Target, the fibronectin type-III domain of human cytokine receptor-like factor 2: KPSSPKHVRFSWHQDAVTVTCSDLSYGDLLYEVQYRSPFDTEWQSKQENTCNVTIEGLDAEKCYSFWVRVKAMEDVYGPDTYPSDWSEVTCWQR

Starting design, a 65-residue minibinder: SSPELEKKILQAAQEVIEQIEKLPAKSKRRAEFEEAFKRIMKEDNPQPKYALLQALLMFAKKANQ

A model of the two together, with the target as the first chain:
């Protein structure tokens, strides 16, 4: 079970946000960001193989809640792996 | 989930309700806030539930300015 992401940072650019965090010391991990505004009906998800995830097309008038977790690639670490706990949730508004 | 987080959720929910109640009864805007609150309270995970309630509270307070 990987550690939760540390040093989570957010960079806001017009209608996009870039989420970064400290990469863990071992490879073959996926970094998943989930985000949702309170008026949305469901969480949206985006993941990358490095802790540098850019989400585009956000509504600047909404406040989004974000959280990040790390998942071990099952093909590499086997079927008995579990994702990390989620990071602390961050709310962003322009 | 921690008992402290559950207490924060209940407090935030009450604050949201108070703000929604200041909006005109039967207005479309009040209905939108009520629907959003209902959906958030269905969230099983307390961390995102609390974050979404705080976000909704911010918008509700702005709506009452």
């Amino acid at each position: 079970k990987p550690s939760s992401p540390k040093h989570v940072r957010f960079s806001w650019h017009q209608d996009a946000v870039t989420v970064t965090c400290s990469d863990l010391s071992y490879g073959d991990l996926l970094y998943e960001v989930q985000y949702r505004s309170p008026f949305d009906t469901e969480w949206q998800s985006k993941q990358e193989n490095t802790c540098n995830v850019t989400i585009e097309g956000l509504d600047a008038e909404k406040c989004y809640s974000f959280w990040v977790r790390v998942k071990a690639m099952e093909d590499v670490y086997g079927p008995d792996t579990y994702p990390s706990d989620w990071s602390e949730v961050t709310c962003w508004q322009r | 989930s921690s008992p402290e987080l559950e207490k924060k959720i209940l407090q935030a929910a009450q604050e949201v309700i108070e703000q929604i109640e200041k909006l005109p009864a039967k207005s479309k805007r009040r209905a939108e806030f009520e629907e959003a609150f209902k959906r958030i309270m269905k969230e099983d995970n307390p961390q995102p539930k609390y974050a979404l309630l705080q976000a909704l509270l911010m918008f509700a307070k702005k709506a009452n300015q």

The site combined a target loop bearing Pro38 and Phe39 with a neighboring surface that included Trp43, Cys63, Ser65, Trp67 and Val89. The binder covered it with helices 2 and 3 and their connecting loop. Each mutant was built on the best design so far, called the reference, and compared with it. All structures and binding effects were computed rather than measured, and may be mistaken.

The first mutant was A55D+M58F, both in helix 3. Ala55 lay against target Pro38 and Cys63, while Met58 only grazed target Gln93. The pair came out slightly ahead in the prediction and became the reference. Asp55 kept the alanine's contacts, reached target Cys91 and hydrogen-bonded to target Ser65; Phe58 settled on target Cys63 and Gln93. Either the new bond or the ring's broader surface could have supplied the gain.

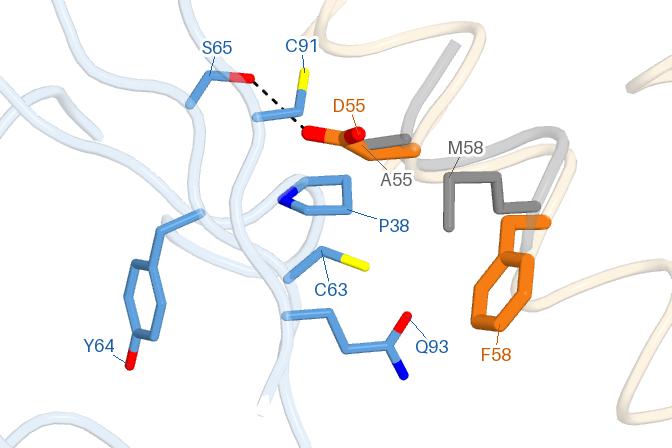
A55D+M58F near target Pro38, Cys63, Ser65 and Gln93, with old side chains gray, new ones orange and target residues blue. Dashes in these pictures mark polar contacts in a single prediction; the text counts only contacts that most of the models share.

L52N+D55M replaced Leu52, which touched target Arg36, Pro38 and Trp43, and Asp55, the partner of target Ser65. The calculation strongly disfavored it. No reliable binding pose emerged, so the cause was uncertain, but the mutant had given up both a hydrophobic contact and a hydrogen-bonding carboxylate.

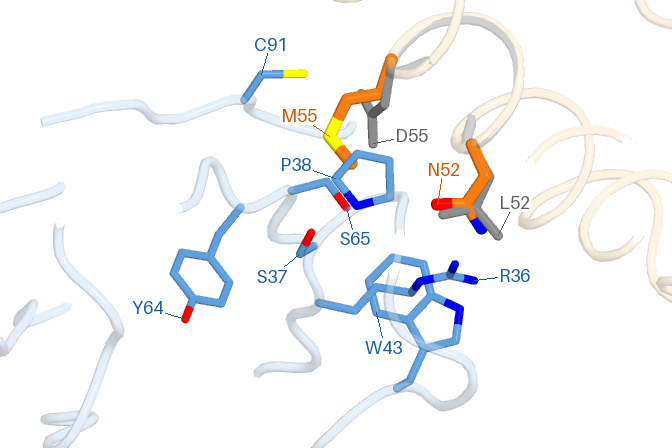
L52N+D55M near target Arg36, Pro38, Trp43 and Ser65, with the old binder overlaid on the new pose.

In E43S+P48M+F58M, the binder's loop residue Glu43 had hydrogen-bonded to target Trp43. Pro48 had rested on target Trp43, Trp67 and Val89, and Phe58 on target Cys63 and Gln93. These edits were expected to hurt and were dropped. Ser43 made no lasting contact, Met48 added target Ser65, and Met58 kept the ring's partners, while binder Asp55 lost target Cys91. The missing hydrogen bond or ring may have outweighed the added packing.

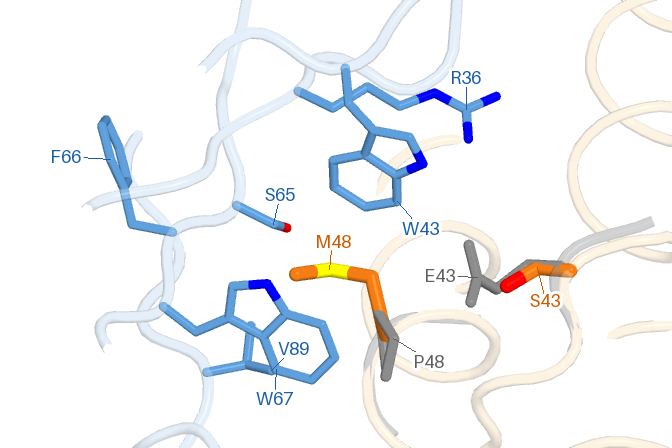
E43S+P48M beside target Trp43, Ser65, Trp67 and Val89.

Q47K changed a helix 3 glutamine that brushed target Ser87, Glu88 and Val89. It was predicted to be harmless but no help, and was not kept. Lys47 formed a salt bridge with target Asp85 and both packed against and made a backbone hydrogen bond to target Trp86. Binder Pro48 and Ala51 also reached that tryptophan, but the binder's loop let go of target Trp43 and Trp67. Gains and losses apparently cancelled.

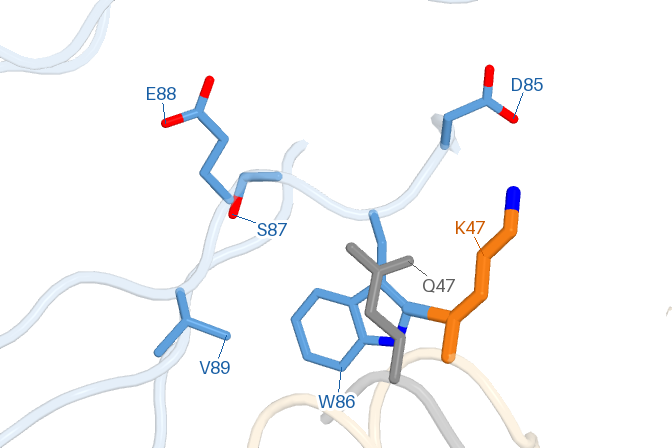
Q47K with target Asp85, Trp86 and Glu88.

Next came Q54E+F59E in helix 3. Gln54 had no regular partner, whereas Phe59 covered target Pro38, Phe39, Lys62 and Cys63. The calculation favored this mutant, which became the reference. Glu59 still touched target Phe39 and Cys63 and hydrogen-bonded to the latter's backbone; Glu54 just reached target Gln93. The backbone bond plausibly compensated for reduced packing and the loss of binder Glu43's hydrogen bond, though neither edit was tested alone.

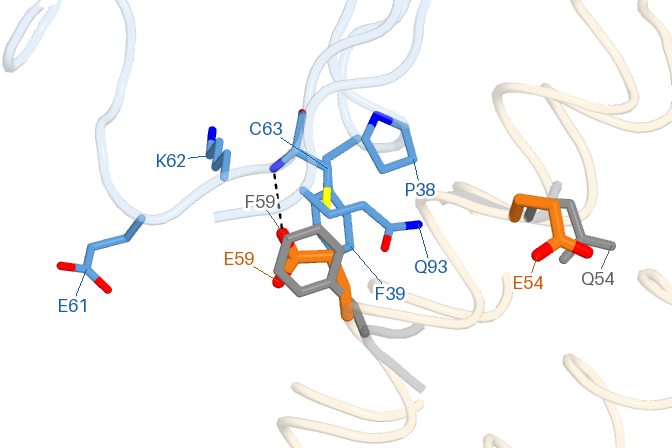
Q54E+F59E among target Phe39, Lys62, Cys63 and Gln93.

A36E+R39K+Q47F altered Ala36, which sat on target Phe39, and Arg39, which bonded to that residue's backbone and touched target Thr41. Gln47 by then leaned on target Val89. The mutant fell far behind in the prediction and could not be placed with confidence. A charged glutamate may have fitted poorly against the target's aromatic ring, but the other edits could also have contributed.

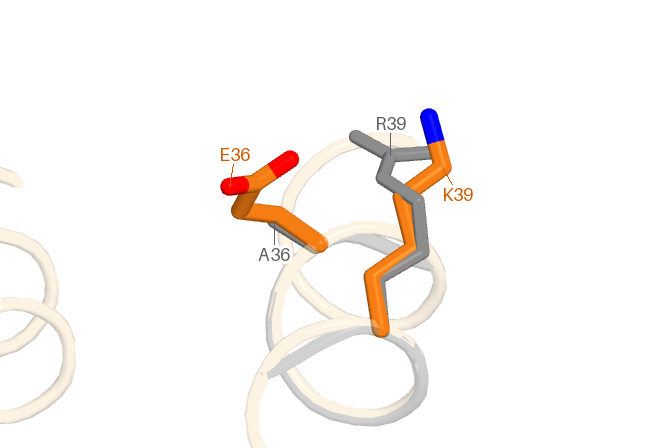
A36E+R39K, with the old binder overlaid on the new pose.

Q47K was then applied to the reference containing Glu54 and Glu59, where Gln47 contacted target Val89. It was expected to help slightly and was carried forward. Lys47 now made a salt bridge with target Glu88, without the reshuffling of contacts seen earlier. The value of this charge seemed to depend on pairing it at no cost to the rest of the interface.

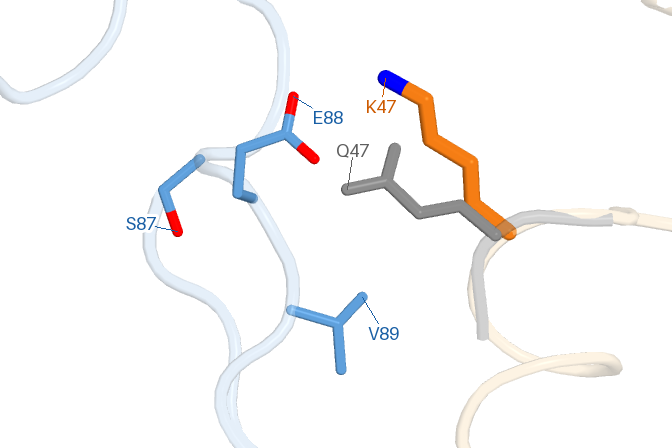
Q47K with target Ser87, Glu88 and Val89.

N45I+A51D+D55F replaced the binder's loop residue Asn45, which skimmed target Trp67, along with Ala51 on target Val89 and Asp55 at target Ser65. The set was predicted to be very harmful, and gave no trustworthy pose. A charge facing valine and a bulky ring in place of a small hydrogen-bond acceptor were both plausible causes.

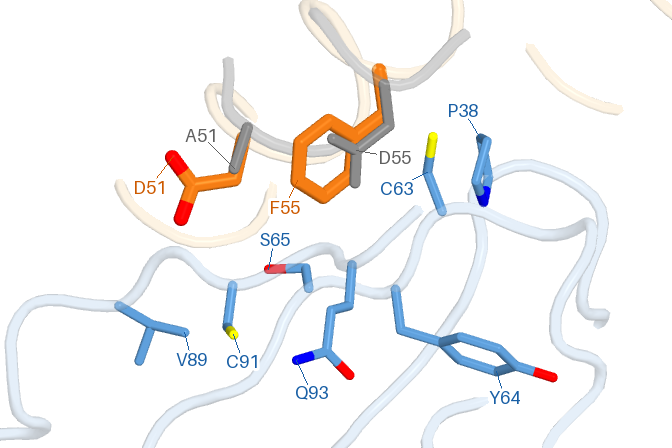
A51D+D55F near target Pro38, Cys63, Ser65 and Val89.

I17K+R29K+F33H fell in helices 1 and 2. Of the old residues, only Phe33 consistently touched the target, at Phe39. With a slight predicted advantage, this mutant became the reference. His33 maintained the ring contact, and neither lysine engaged the target, so the contacts did not explain the gain.

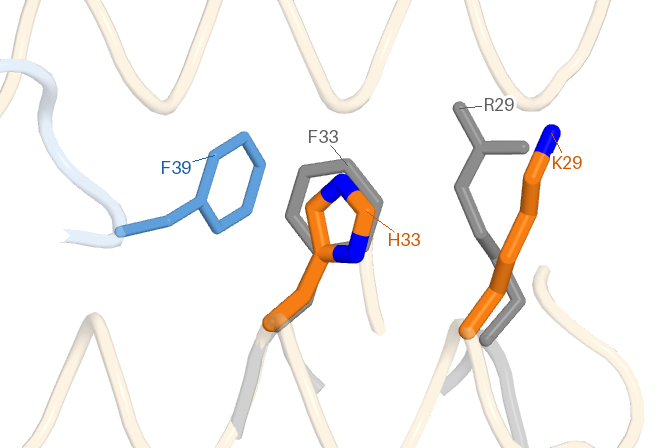
R29K+F33H with target Phe39.

K47V+E54R changed the lysine paired with target Glu88 and the glutamate at the edge of target Gln93. The prediction was about level, and the reference stayed. Val47 brushed target Trp67 and Val89, Arg54 remained peripheral, and binder Asp55 gained a bond to the backbone of target Ser65. The lost salt bridge was probably a modest, replaceable contribution.

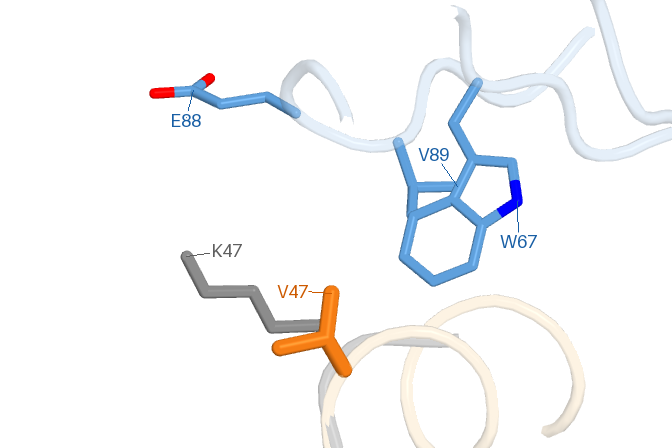
K47V beside target Trp67, Glu88 and Val89.

F58M+E59D edited neighbors: Phe58 lay across target Cys63, Gln93 and Arg94, and Glu59 held the backbone of target Cys63. This mutant came out behind in the prediction. Met58 retained only target Cys63, and Asp59 only target Phe39; binder Arg39 and Lys62 also lost bonds to the target backbone. Aspartate, one carbon shorter than glutamate, seemed unable to span the same gap.

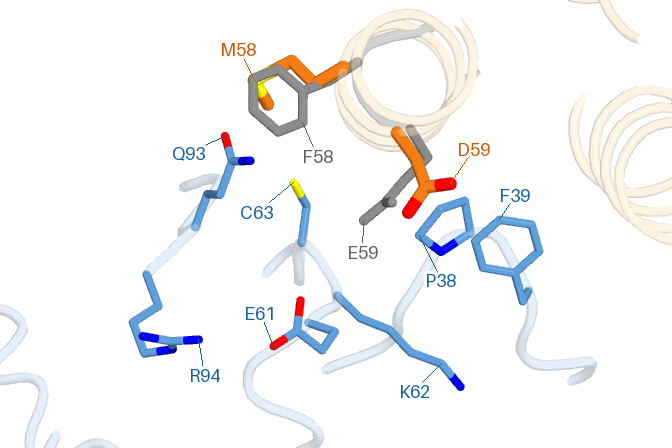
F58M+E59D among target Phe39, Cys63, Gln93 and Arg94.

F58M alone removed the same ring from target Cys63, Gln93 and Arg94. It was disfavored by the calculation. Met58 no longer reached target Arg94, and binder Lys62 lost its bond to that residue's backbone. This isolated a preference for phenylalanine, whose flat, rigid ring may have steadied the end of helix 3 better than a flexible chain.

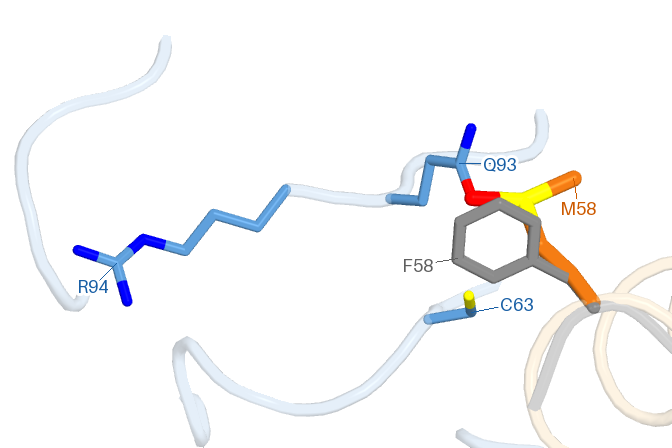
F58M with target Cys63, Gln93 and Arg94.

In E32K+L52M+K62R, Glu32 had grazed target Phe39, Leu52 had touched target Arg36 and Trp43, and binder Lys62 had bonded to the backbones of target Glu61 and Arg94. The combination was expected to hurt. Lys32 packed against target Phe39, Met52 traded target Trp43 for Pro38, and Arg62 held only target Glu61. Binder Ile40 and Phe58 also lost contacts, so the cost may have been spread across the interface.

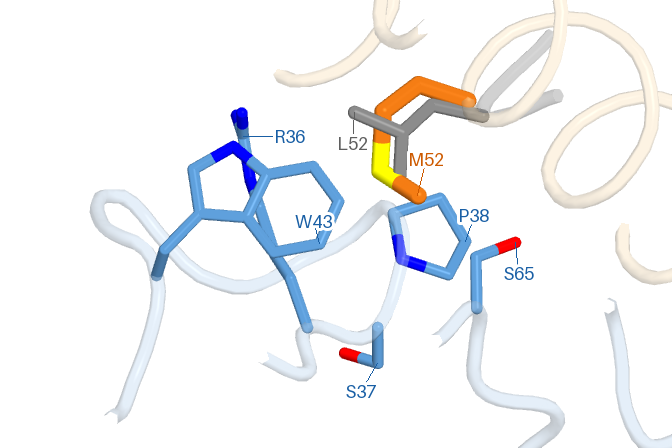
L52M near target Arg36, Pro38 and Trp43.

P48M+L56I replaced the proline on target Trp43 and Trp67 and the leucine on target Pro38 and Phe39. The calculation showed no clear preference, and the edits were not adopted. Met48 additionally reached target Ser65 and Val89, but Ile56 lost target Phe39 and binder Lys62 released target Arg94. Better packing early in helix 3 perhaps offset losses farther along it.

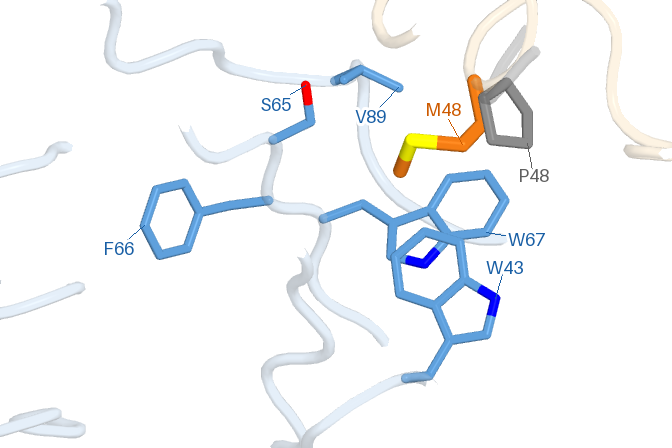
P48M beside target Trp43, Ser65, Trp67 and Val89.

D55F+F58A exchanged the aspartate at target Pro38, Cys63 and Ser65 and the ring on target Cys63, Gln93 and Arg94. The predicted loss was large, with no dependable pose to inspect. Every mutant with a bulky hydrophobic residue at binder position 55 had now behaved this way, suggesting limited room there, although each carried other edits.

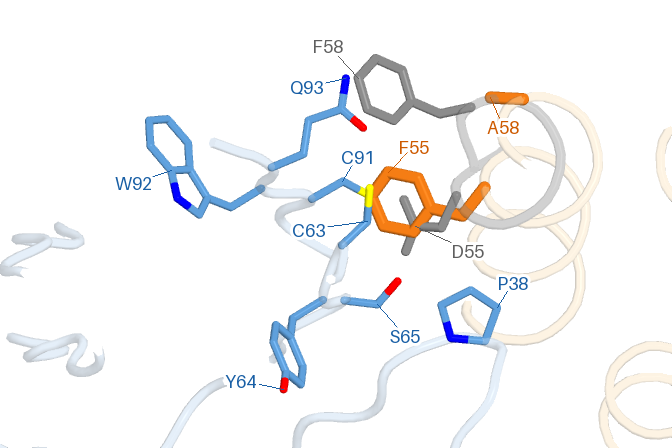
D55F+F58A among target Pro38, Cys63, Ser65 and Gln93.

K29T+I40V+D55A involved Lys29, which had no stable contact, Ile40 on target Pro38, and Asp55, bonded to target Ser65. It was predicted to be harmful. Thr29 stayed clear of the target, and Val40 and Ala55 kept their packing partners, but the serine bond and the contacts with target Arg94 disappeared. This fitted a useful role for the aspartate without isolating it.

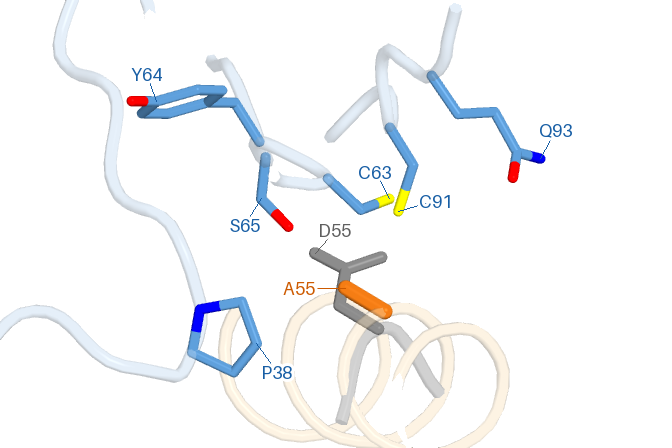
D55A near target Pro38, Cys63 and Ser65.

R39K+F58E changed Arg39, which bonded to the backbone of target Phe39 despite the nearby positive charge of target Arg36, and Phe58, on target Cys63, Gln93 and Arg94. The calculation preferred the reference. Lys39 kept only target Thr41, while Glu58 hydrogen-bonded to target Gln93 but lost Arg94. New polar contacts apparently could not replace the arginine's backbone bond and the aromatic packing.

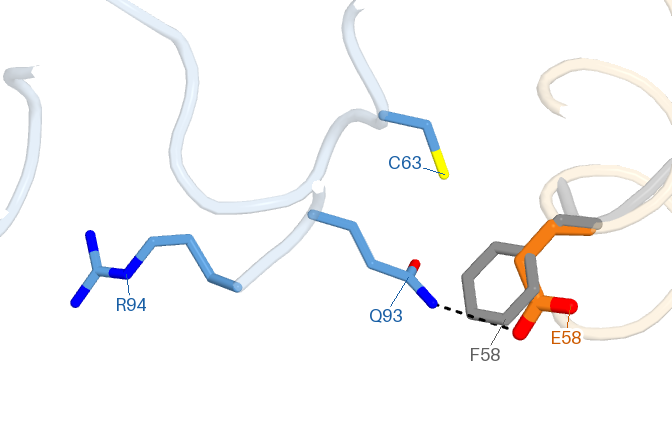
F58E with target Cys63, Gln93 and Arg94.

A51H+E59L replaced the alanine facing target Val89 and the glutamate bonded to the backbone of target Cys63. The pair was disfavored by the calculation. His51 added target Cys91, Leu59 added target Pro38, and binder Asp55 gained a salt bridge with target Arg94. However, binder positions 39 and 59 both lost their bonds to the target backbone, which may have mattered more than the extra contacts.

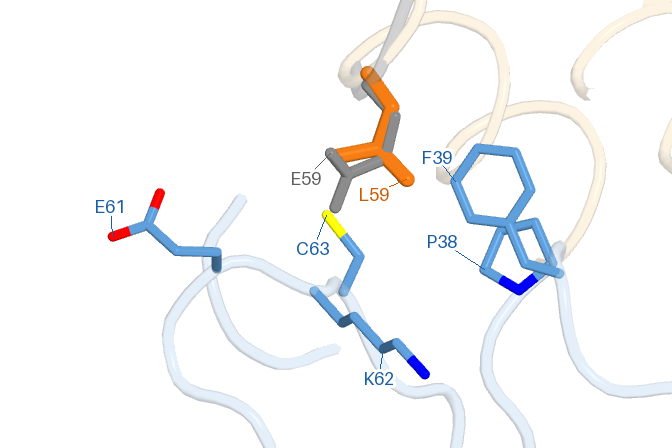
E59L beside target Pro38, Phe39 and Cys63.

F58S put a small polar residue where the ring had met target Cys63, Gln93 and Arg94. It came out behind in the prediction. Ser58 hydrogen-bonded to target Gln93, but the packing was gone, as was binder Lys62's bond to target Arg94. As with glutamate, a hydrogen bond here seemed a poor substitute for a broad nonpolar surface.

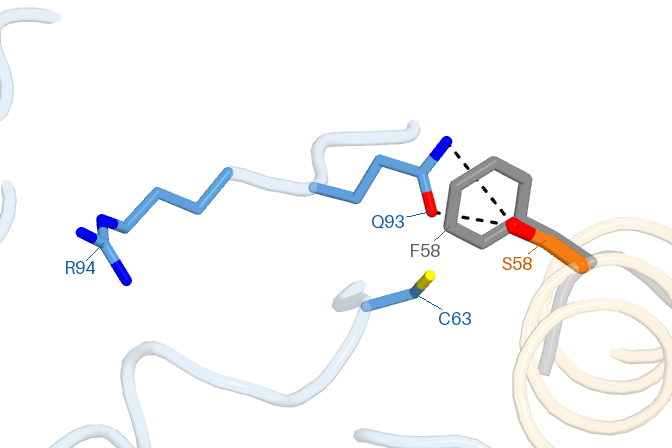
F58S with target Cys63, Gln93 and Arg94.

The best design carried I17K+R29K+F33H+Q47K+Q54E+A55D+M58F+F59E. It came out far ahead of the start in the prediction, with moderate confidence in its modelled interface.

Final sequence: SSPELEKKILQAAQEVKEQIEKLPAKSKKRAEHEEAFKRIMKEDNPKPKYALLEDLLFEAKKANQ

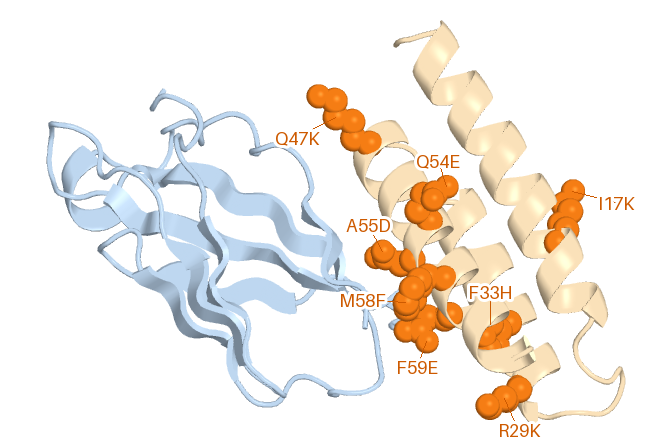
The final complex, with the target pale blue, the binder pale orange and side chains that differ from the start as orange spheres.

The predictions favored a binder whose helix 3 mixed hydrophobic packing with well-placed hydrogen bonds. The clearest preference was for Phe58 over target Cys63, Gln93 and Arg94, since methionine and serine each fell behind as single edits. On evidence from combined edits, the calculation also favored a compact Asp55 at target Ser65 and a Glu59 long enough to reach the backbone of target Cys63. Binder Lys47, opposite target Glu88, offered a small predicted benefit that depended on its surroundings.

Around these, the favored design covered target Pro38 and Phe39 with binder His33, Ala36, Ile40 and Leu56, and target Trp43, Trp67 and Val89 with the nonpolar binder residues Pro48, Ala51 and Leu52. Binder Arg39 and Lys62 supplied further bonds to the target backbone. The predictions argued against losing the ring at binder position 58 and, less directly, against bulk at 55, acidic residues at 36 or 51, a small polar residue at 52, and trading the backbone bonds at 39 and 59 for extra packing.